# Designing a nanobody against an apicomplexan DnaJ protein

The target is a putative DnaJ domain-containing protein from Apicomplexa, possibly a single domain of it.

Target sequence: MTKDMKGFEAPMTRSEAYQILRLGPTASKEKILQTHKQLMLRNHPDNGGSTYVAAKVNEAKEKLLRG

Starting nanobody, numbered sequentially along the chain: QVQLQESGGGLVQAGGSLRLSCAASGGTSSIDYMAWFRQAPGKAREFAAGIDLESGSTDYEDSVKGRFTISRDNAKNTMYLQMNSLKPEDTAVYYCAALAYDDDYDYSYGGYKAYWGKGTQVTVSS

The predicted pose of the binder on its target:
């Protein structure tokens, strides 16, 4: 149904989630969790970060960990 | 509610060492990640080292890997950054940072709230 959509209405894919976290598909669960927390700090609004980017980073972590 | 206090900064010769401390107080049981960021003059605040307080796993920015070691002392709610083989390019204000989980915080950030210390100056002379 959402196949070939440009990601506006489709749920995030695992491929997109890996791209957002800048991780390869073989990244361990532990590396995914570490990368998520690091990027949440880097992109947190309290640090002048982008609200959009921080939300996408959180969504990417949830996608890869089935959250 | 979480408060972070850095110490241990100062002036050191290239090749020397410093140990930074970050004491956490307040609602510290909700903290599950702590990190050191640094800001060199005229540059953005950049990640240096982080530690996951749940797993104990550490991560480092490439330019400090092998020279810096992040650690913690759970009994004292204190995180440390051991900095060895210091270079002039390590000169920066070093900030302690923490992520604390708060169910009432914006879910688009996974419920994490960030806390920052005031920073401690590290100056490495050549």

All structures and effects on binding described here come from computation, not experiment.

## CDR2 and CDR1 near target E30 and K37

The first design carries E54D in CDR2, and predicted binding stays put. Binder E54 only grazes target K37, and the shorter aspartate makes no lasting contact, so there is probably little to lose here. The starting sequence remains the working design.

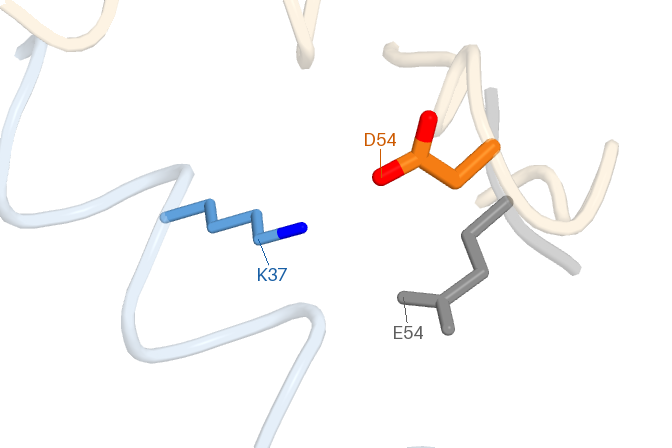
E54D beside target K37, with the old side chain gray, the new one orange and target residues blue. Throughout, dashed lines are the polar contacts of just the one model drawn; the discussion ignores those that don't recur across predictions.

The binder bearing S57P is predicted to engage the target about as tightly as the working design does. Serine in this CDR2 position touches and hydrogen-bonds to target E30 and Q34, the latter through the backbone. Proline retains only contact with E30, suggesting that those bonds contribute little. The mutation is not kept.

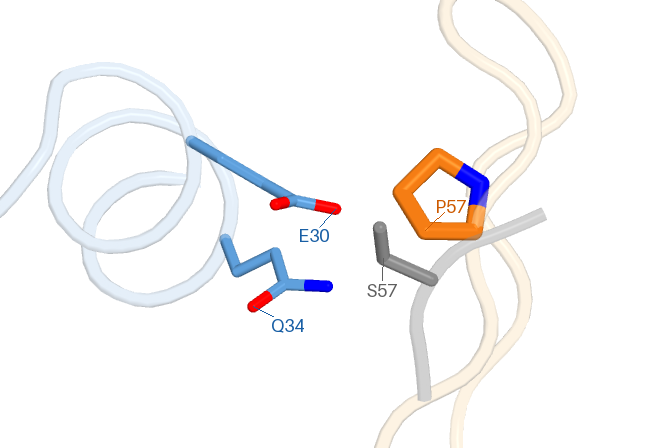
S57P with target E30 and Q34.

Y33D, in CDR1, is a large loss for predicted binding. The tyrosine lies against target K37, Q38 and L41, whereas the aspartate variant cannot be placed reliably on the target. A short, charged side chain is probably a poor cover for leucine and the hydrocarbon stem of lysine. Y33 stays.

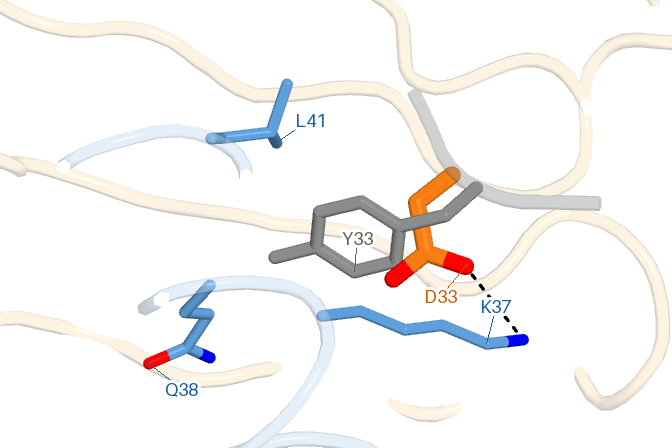
Y33D with target K37, Q38 and L41.

With D32A, also in CDR1, predicted binding goes up. Both residues merely brush target K37. Elsewhere, binder S108 gains a backbone hydrogen bond to target N58, while binder S57 loses its own to Q34. This trade does not clearly explain the gain, but D32A joins the working design.

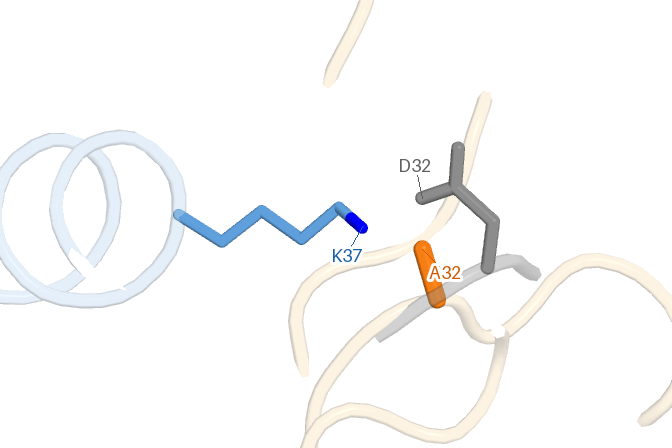
D32A beside target K37.

## The surface around target K37 and L41

The binder bearing D52A is expected to hold the target less tightly than the working design. In CDR2, D52 rests against target K37 and forms a salt bridge with it; alanine only skims Q34. Binder E54, which also pairs with K37 in the working design, loses its bridge too. The lost charge pairing is the likely cost, and D52 is retained.

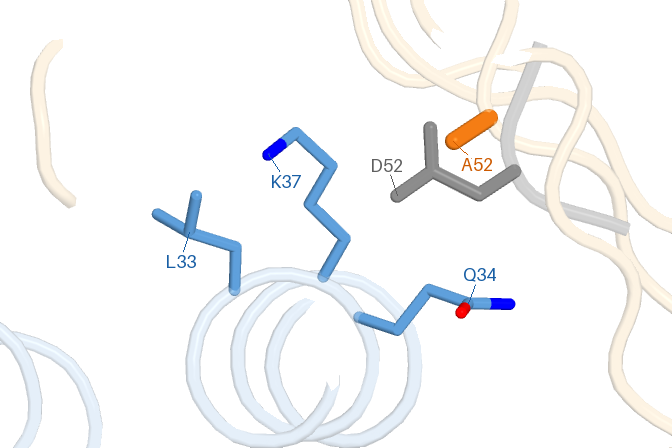
D52A with target L33, Q34 and K37.

A97L, at the base of CDR3, amounts to a large predicted loss. The alanine sits against target L41, and with leucine no dependable complex emerges. Although both side chains are hydrophobic, there may be room only for a small one. A97 stays.

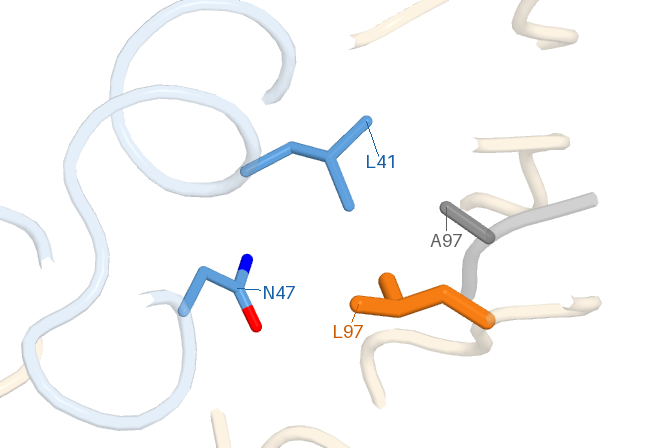
A97L with target L41 and N47.

With D52S, predicted binding goes down. Serine makes glancing contact with target E30 and Q34 and gives up the salt bridge to K37. As with alanine, binder S55 also loses contact with E30. The two substitutions suggest that position 52 needs its negative charge, for which a hydroxyl is no substitute, so the aspartate remains.

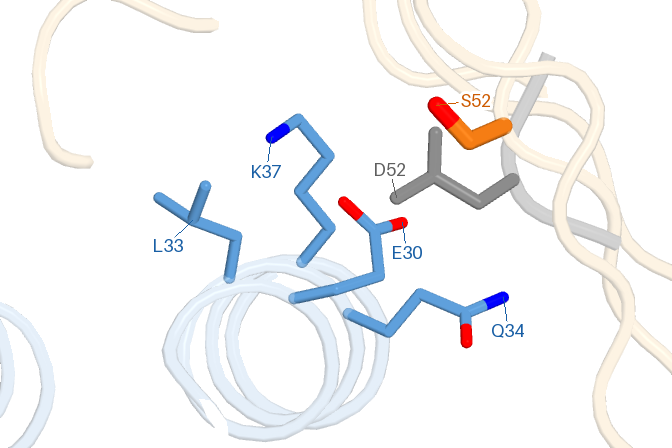
D52S with target E30, L33, Q34 and K37.

The binder bearing L99F is predicted to engage far less tightly than the working design. This CDR3 leucine nestles against target K37, M40 and L41, but the phenylalanine variant has no trustworthy placement. A larger, rigid ring plausibly crowds a site that the branched leucine fits. L99 is kept.

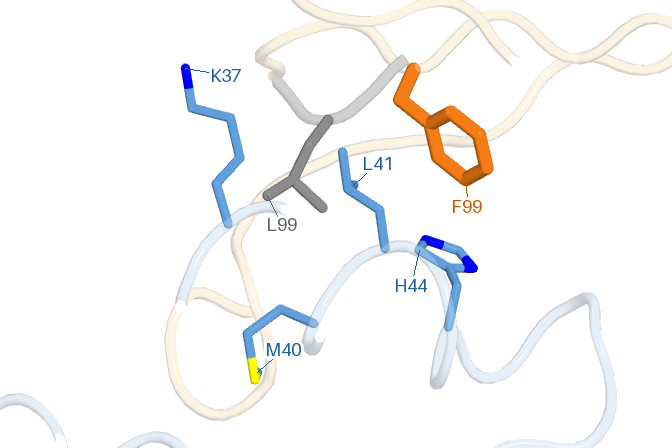
L99F with target K37, M40, L41 and H44.

Y33D, now combined with D32A, counts as a loss for predicted binding. The tyrosine's contacts with target K37, Q38 and L41 again give way to an uncertain complex. Removing the neighboring negative charge apparently does not make aspartate acceptable here, and the working design is unchanged.

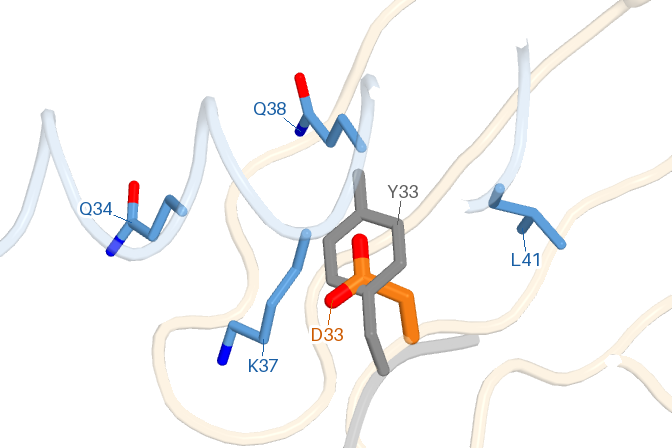
Y33D with target Q34, K37, Q38 and L41.

## Loop contacts along the target's helices

With S108P in CDR3, predicted binding is essentially unchanged. The serine's backbone hydrogen bond to target N58 is replaced by proline contact with target A55. A small nonpolar contact may roughly offset the lost bond. The mutation is not carried forward.

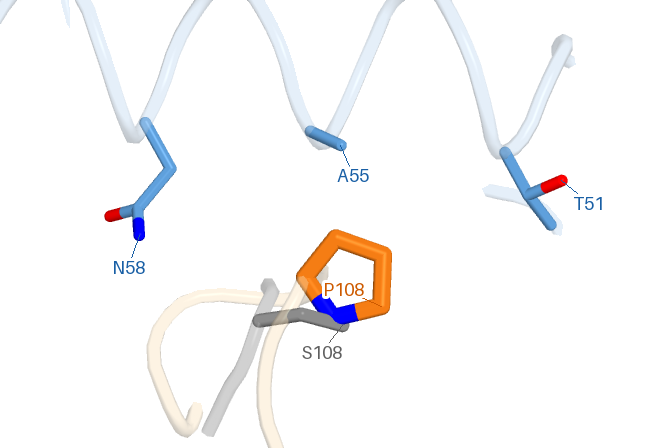
S108P with target T51, A55 and N58.

The binder bearing E54D, this time alongside D32A, is predicted to engage more tightly than the working design. Glutamate and aspartate both form a salt bridge with target K37 here, and binder Y105 loses contact with target H44, so the contacts do not account for the gain. Still, a mutation that is neutral in one background can help in another. The working design becomes D32A+E54D.

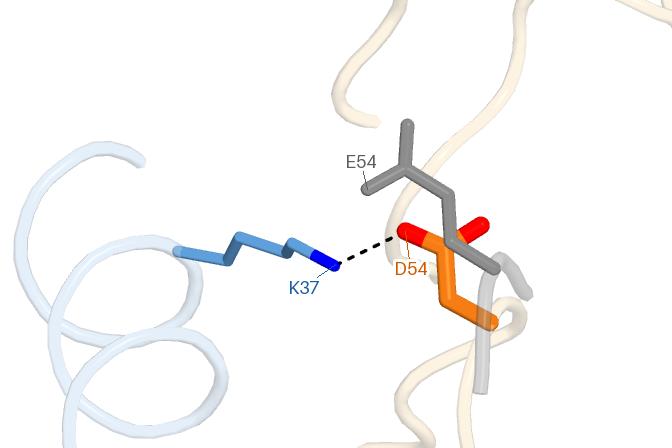
E54D beside target K37.

Y33W is a large loss for computed binding. Tryptophan preserves the aromatic character of the tyrosine that covers target K37, Q38 and L41, yet its complex cannot be modelled with confidence. Aromaticity alone seems insufficient, and the ring's size or its hydroxyl may also matter. Y33 remains.

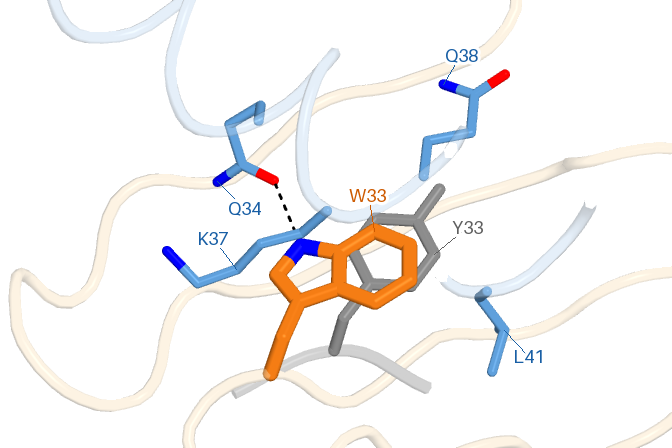
Y33W with target Q34, K37, Q38 and L41.

With S57T, predicted binding falls. By now the serine only brushes target E30 and Q34, and threonine settles against Q34. However, binder F47 loses contact with target R42, binder S55 loses contact with E30, and binder D59 loses a hydrogen bond to Q34. Since proline is tolerated earlier, the cost may lie in disturbing these contacts more than in losing serine itself. S57 is kept.

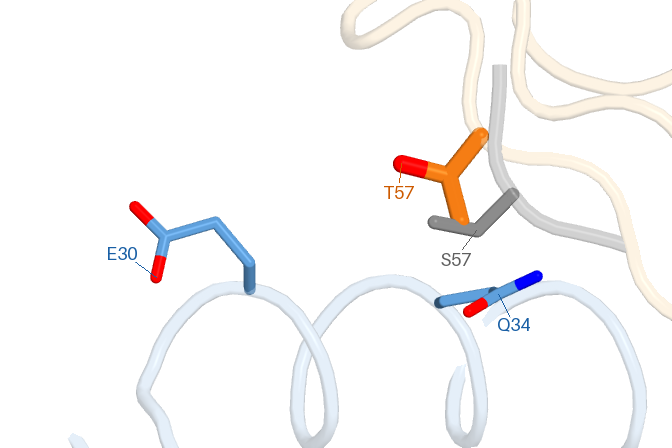
S57T with target E30 and Q34.

The binder bearing G110Y is expected to grip the target more tightly than the working design. This CDR3 glycine hardly reaches target M40 and N58, whereas tyrosine lies across M40, A54, A55 and N58. Binder Y109 also gains a hydrogen bond to the M40 backbone, and framework R45 gains bonds to target N47 and the D46 backbone. The ring probably helps by covering a largely nonpolar patch. G110Y is carried forward.

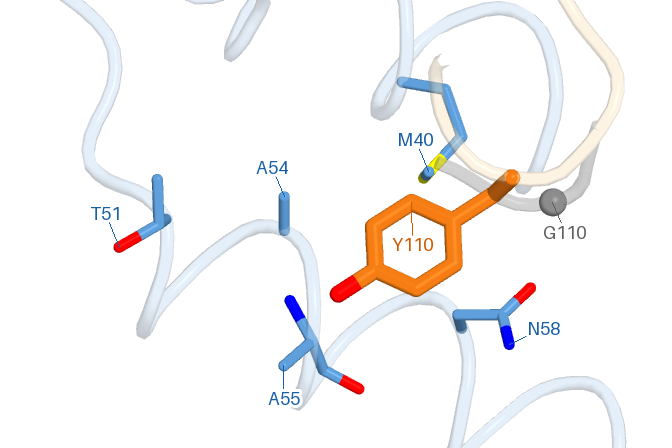
G110Y with target M40, T51, A54, A55 and N58.

## Tyrosines around target H36 to L41

Y33R is a heavy loss for predicted binding. The tyrosine's contacts with target K37, Q38 and L41 are replaced by no credible binding arrangement. Arginine would bring positive charge near K37, but the results with aspartate and tryptophan point to a broader need for tyrosine's particular fit. The working design stands.

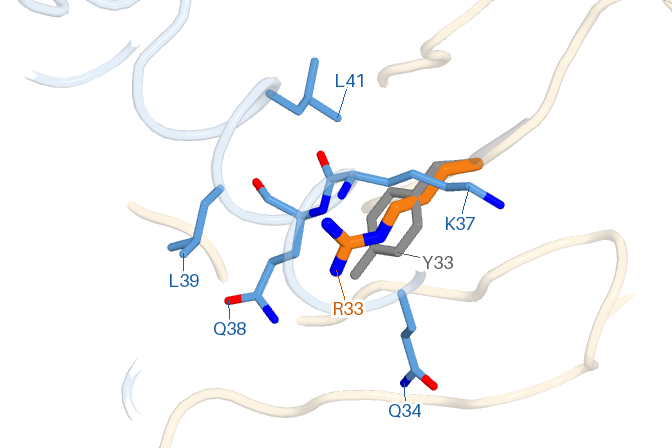
Y33R laid onto the earlier design's pose, with target Q34, K37, Q38, L39 and L41.

With Y110D, predicted binding drops sharply. Aspartate touches target H36 and forms a salt bridge with target K61, but abandons M40, A54, A55 and N58. Among other shifts, binder E61 loses its salt bridge to target R42. The new charge pair apparently cannot repay these losses, and Y110 stays.

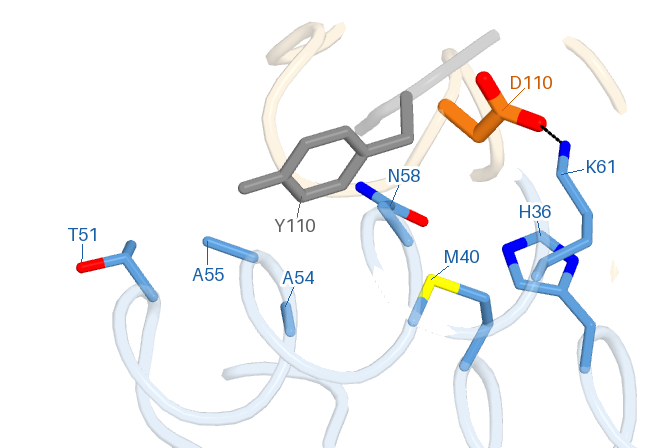
Y110D with target H36, M40, T51, A54, A55, N58 and K61.

The binder bearing Y112I is predicted to engage far less tightly than the working design. This CDR3 tyrosine leans on target H36, while isoleucine contacts M40 instead. Binder S55 and S57 gain hydrogen bonds to target E30, but binder R45, D52 and D59 each lose a contact. The ring may both suit the histidine and help position the binder, and it is retained.

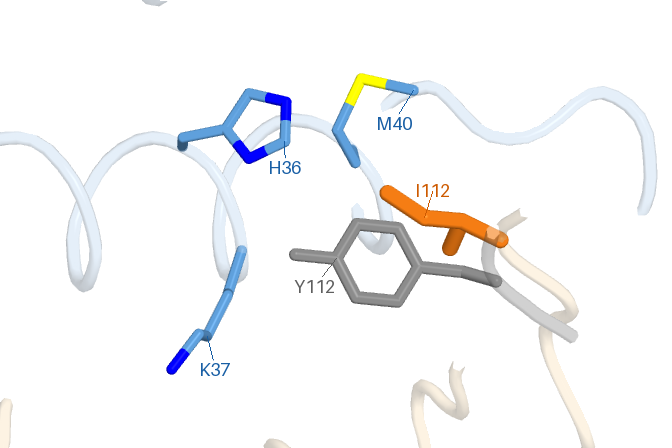
Y112I with target H36, K37 and M40.

## The whole interface

The best design is D32A+E54D+G110Y. Its complex is modelled with confidence, and its predicted binding is far better than that of the starting nanobody.

Final sequence: QVQLQESGGGLVQAGGSLRLSCAASGGTSSIAYMAWFRQAPGKAREFAAGIDLDSGSTDYEDSVKGRFTISRDNAKNTMYLQMNSLKPEDTAVYYCAALAYDDDYDYSYYGYKAYWGKGTQVTVSS

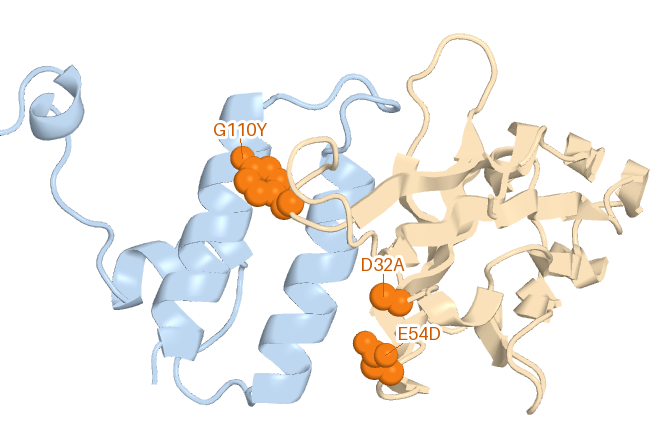
The final complex, with the target pale blue, the binder pale orange and the side chains that differ from the start as orange spheres.

The predictions favor a close fit around target K37 and L41, with tyrosine at binder position 33, a small alanine at 97 and leucine at 99. They favor acidic partners for K37: aspartate at 52 and, with alanine at 32, aspartate at 54. In CDR3, they favor tyrosine at 110 over target M40, A54, A55 and N58, and tyrosine at 112 against H36.

Binder F37, F47, D59, E61, Y109 and W116 also contribute modelled contacts, although no mutation tests them. Positions 57 and 108 each tolerate proline without benefit.

The predictions argue against extra bulk at 33, 97 or 99, charge at 33 or 110, a neutral residue at 52, threonine at 57 and isoleucine at 112.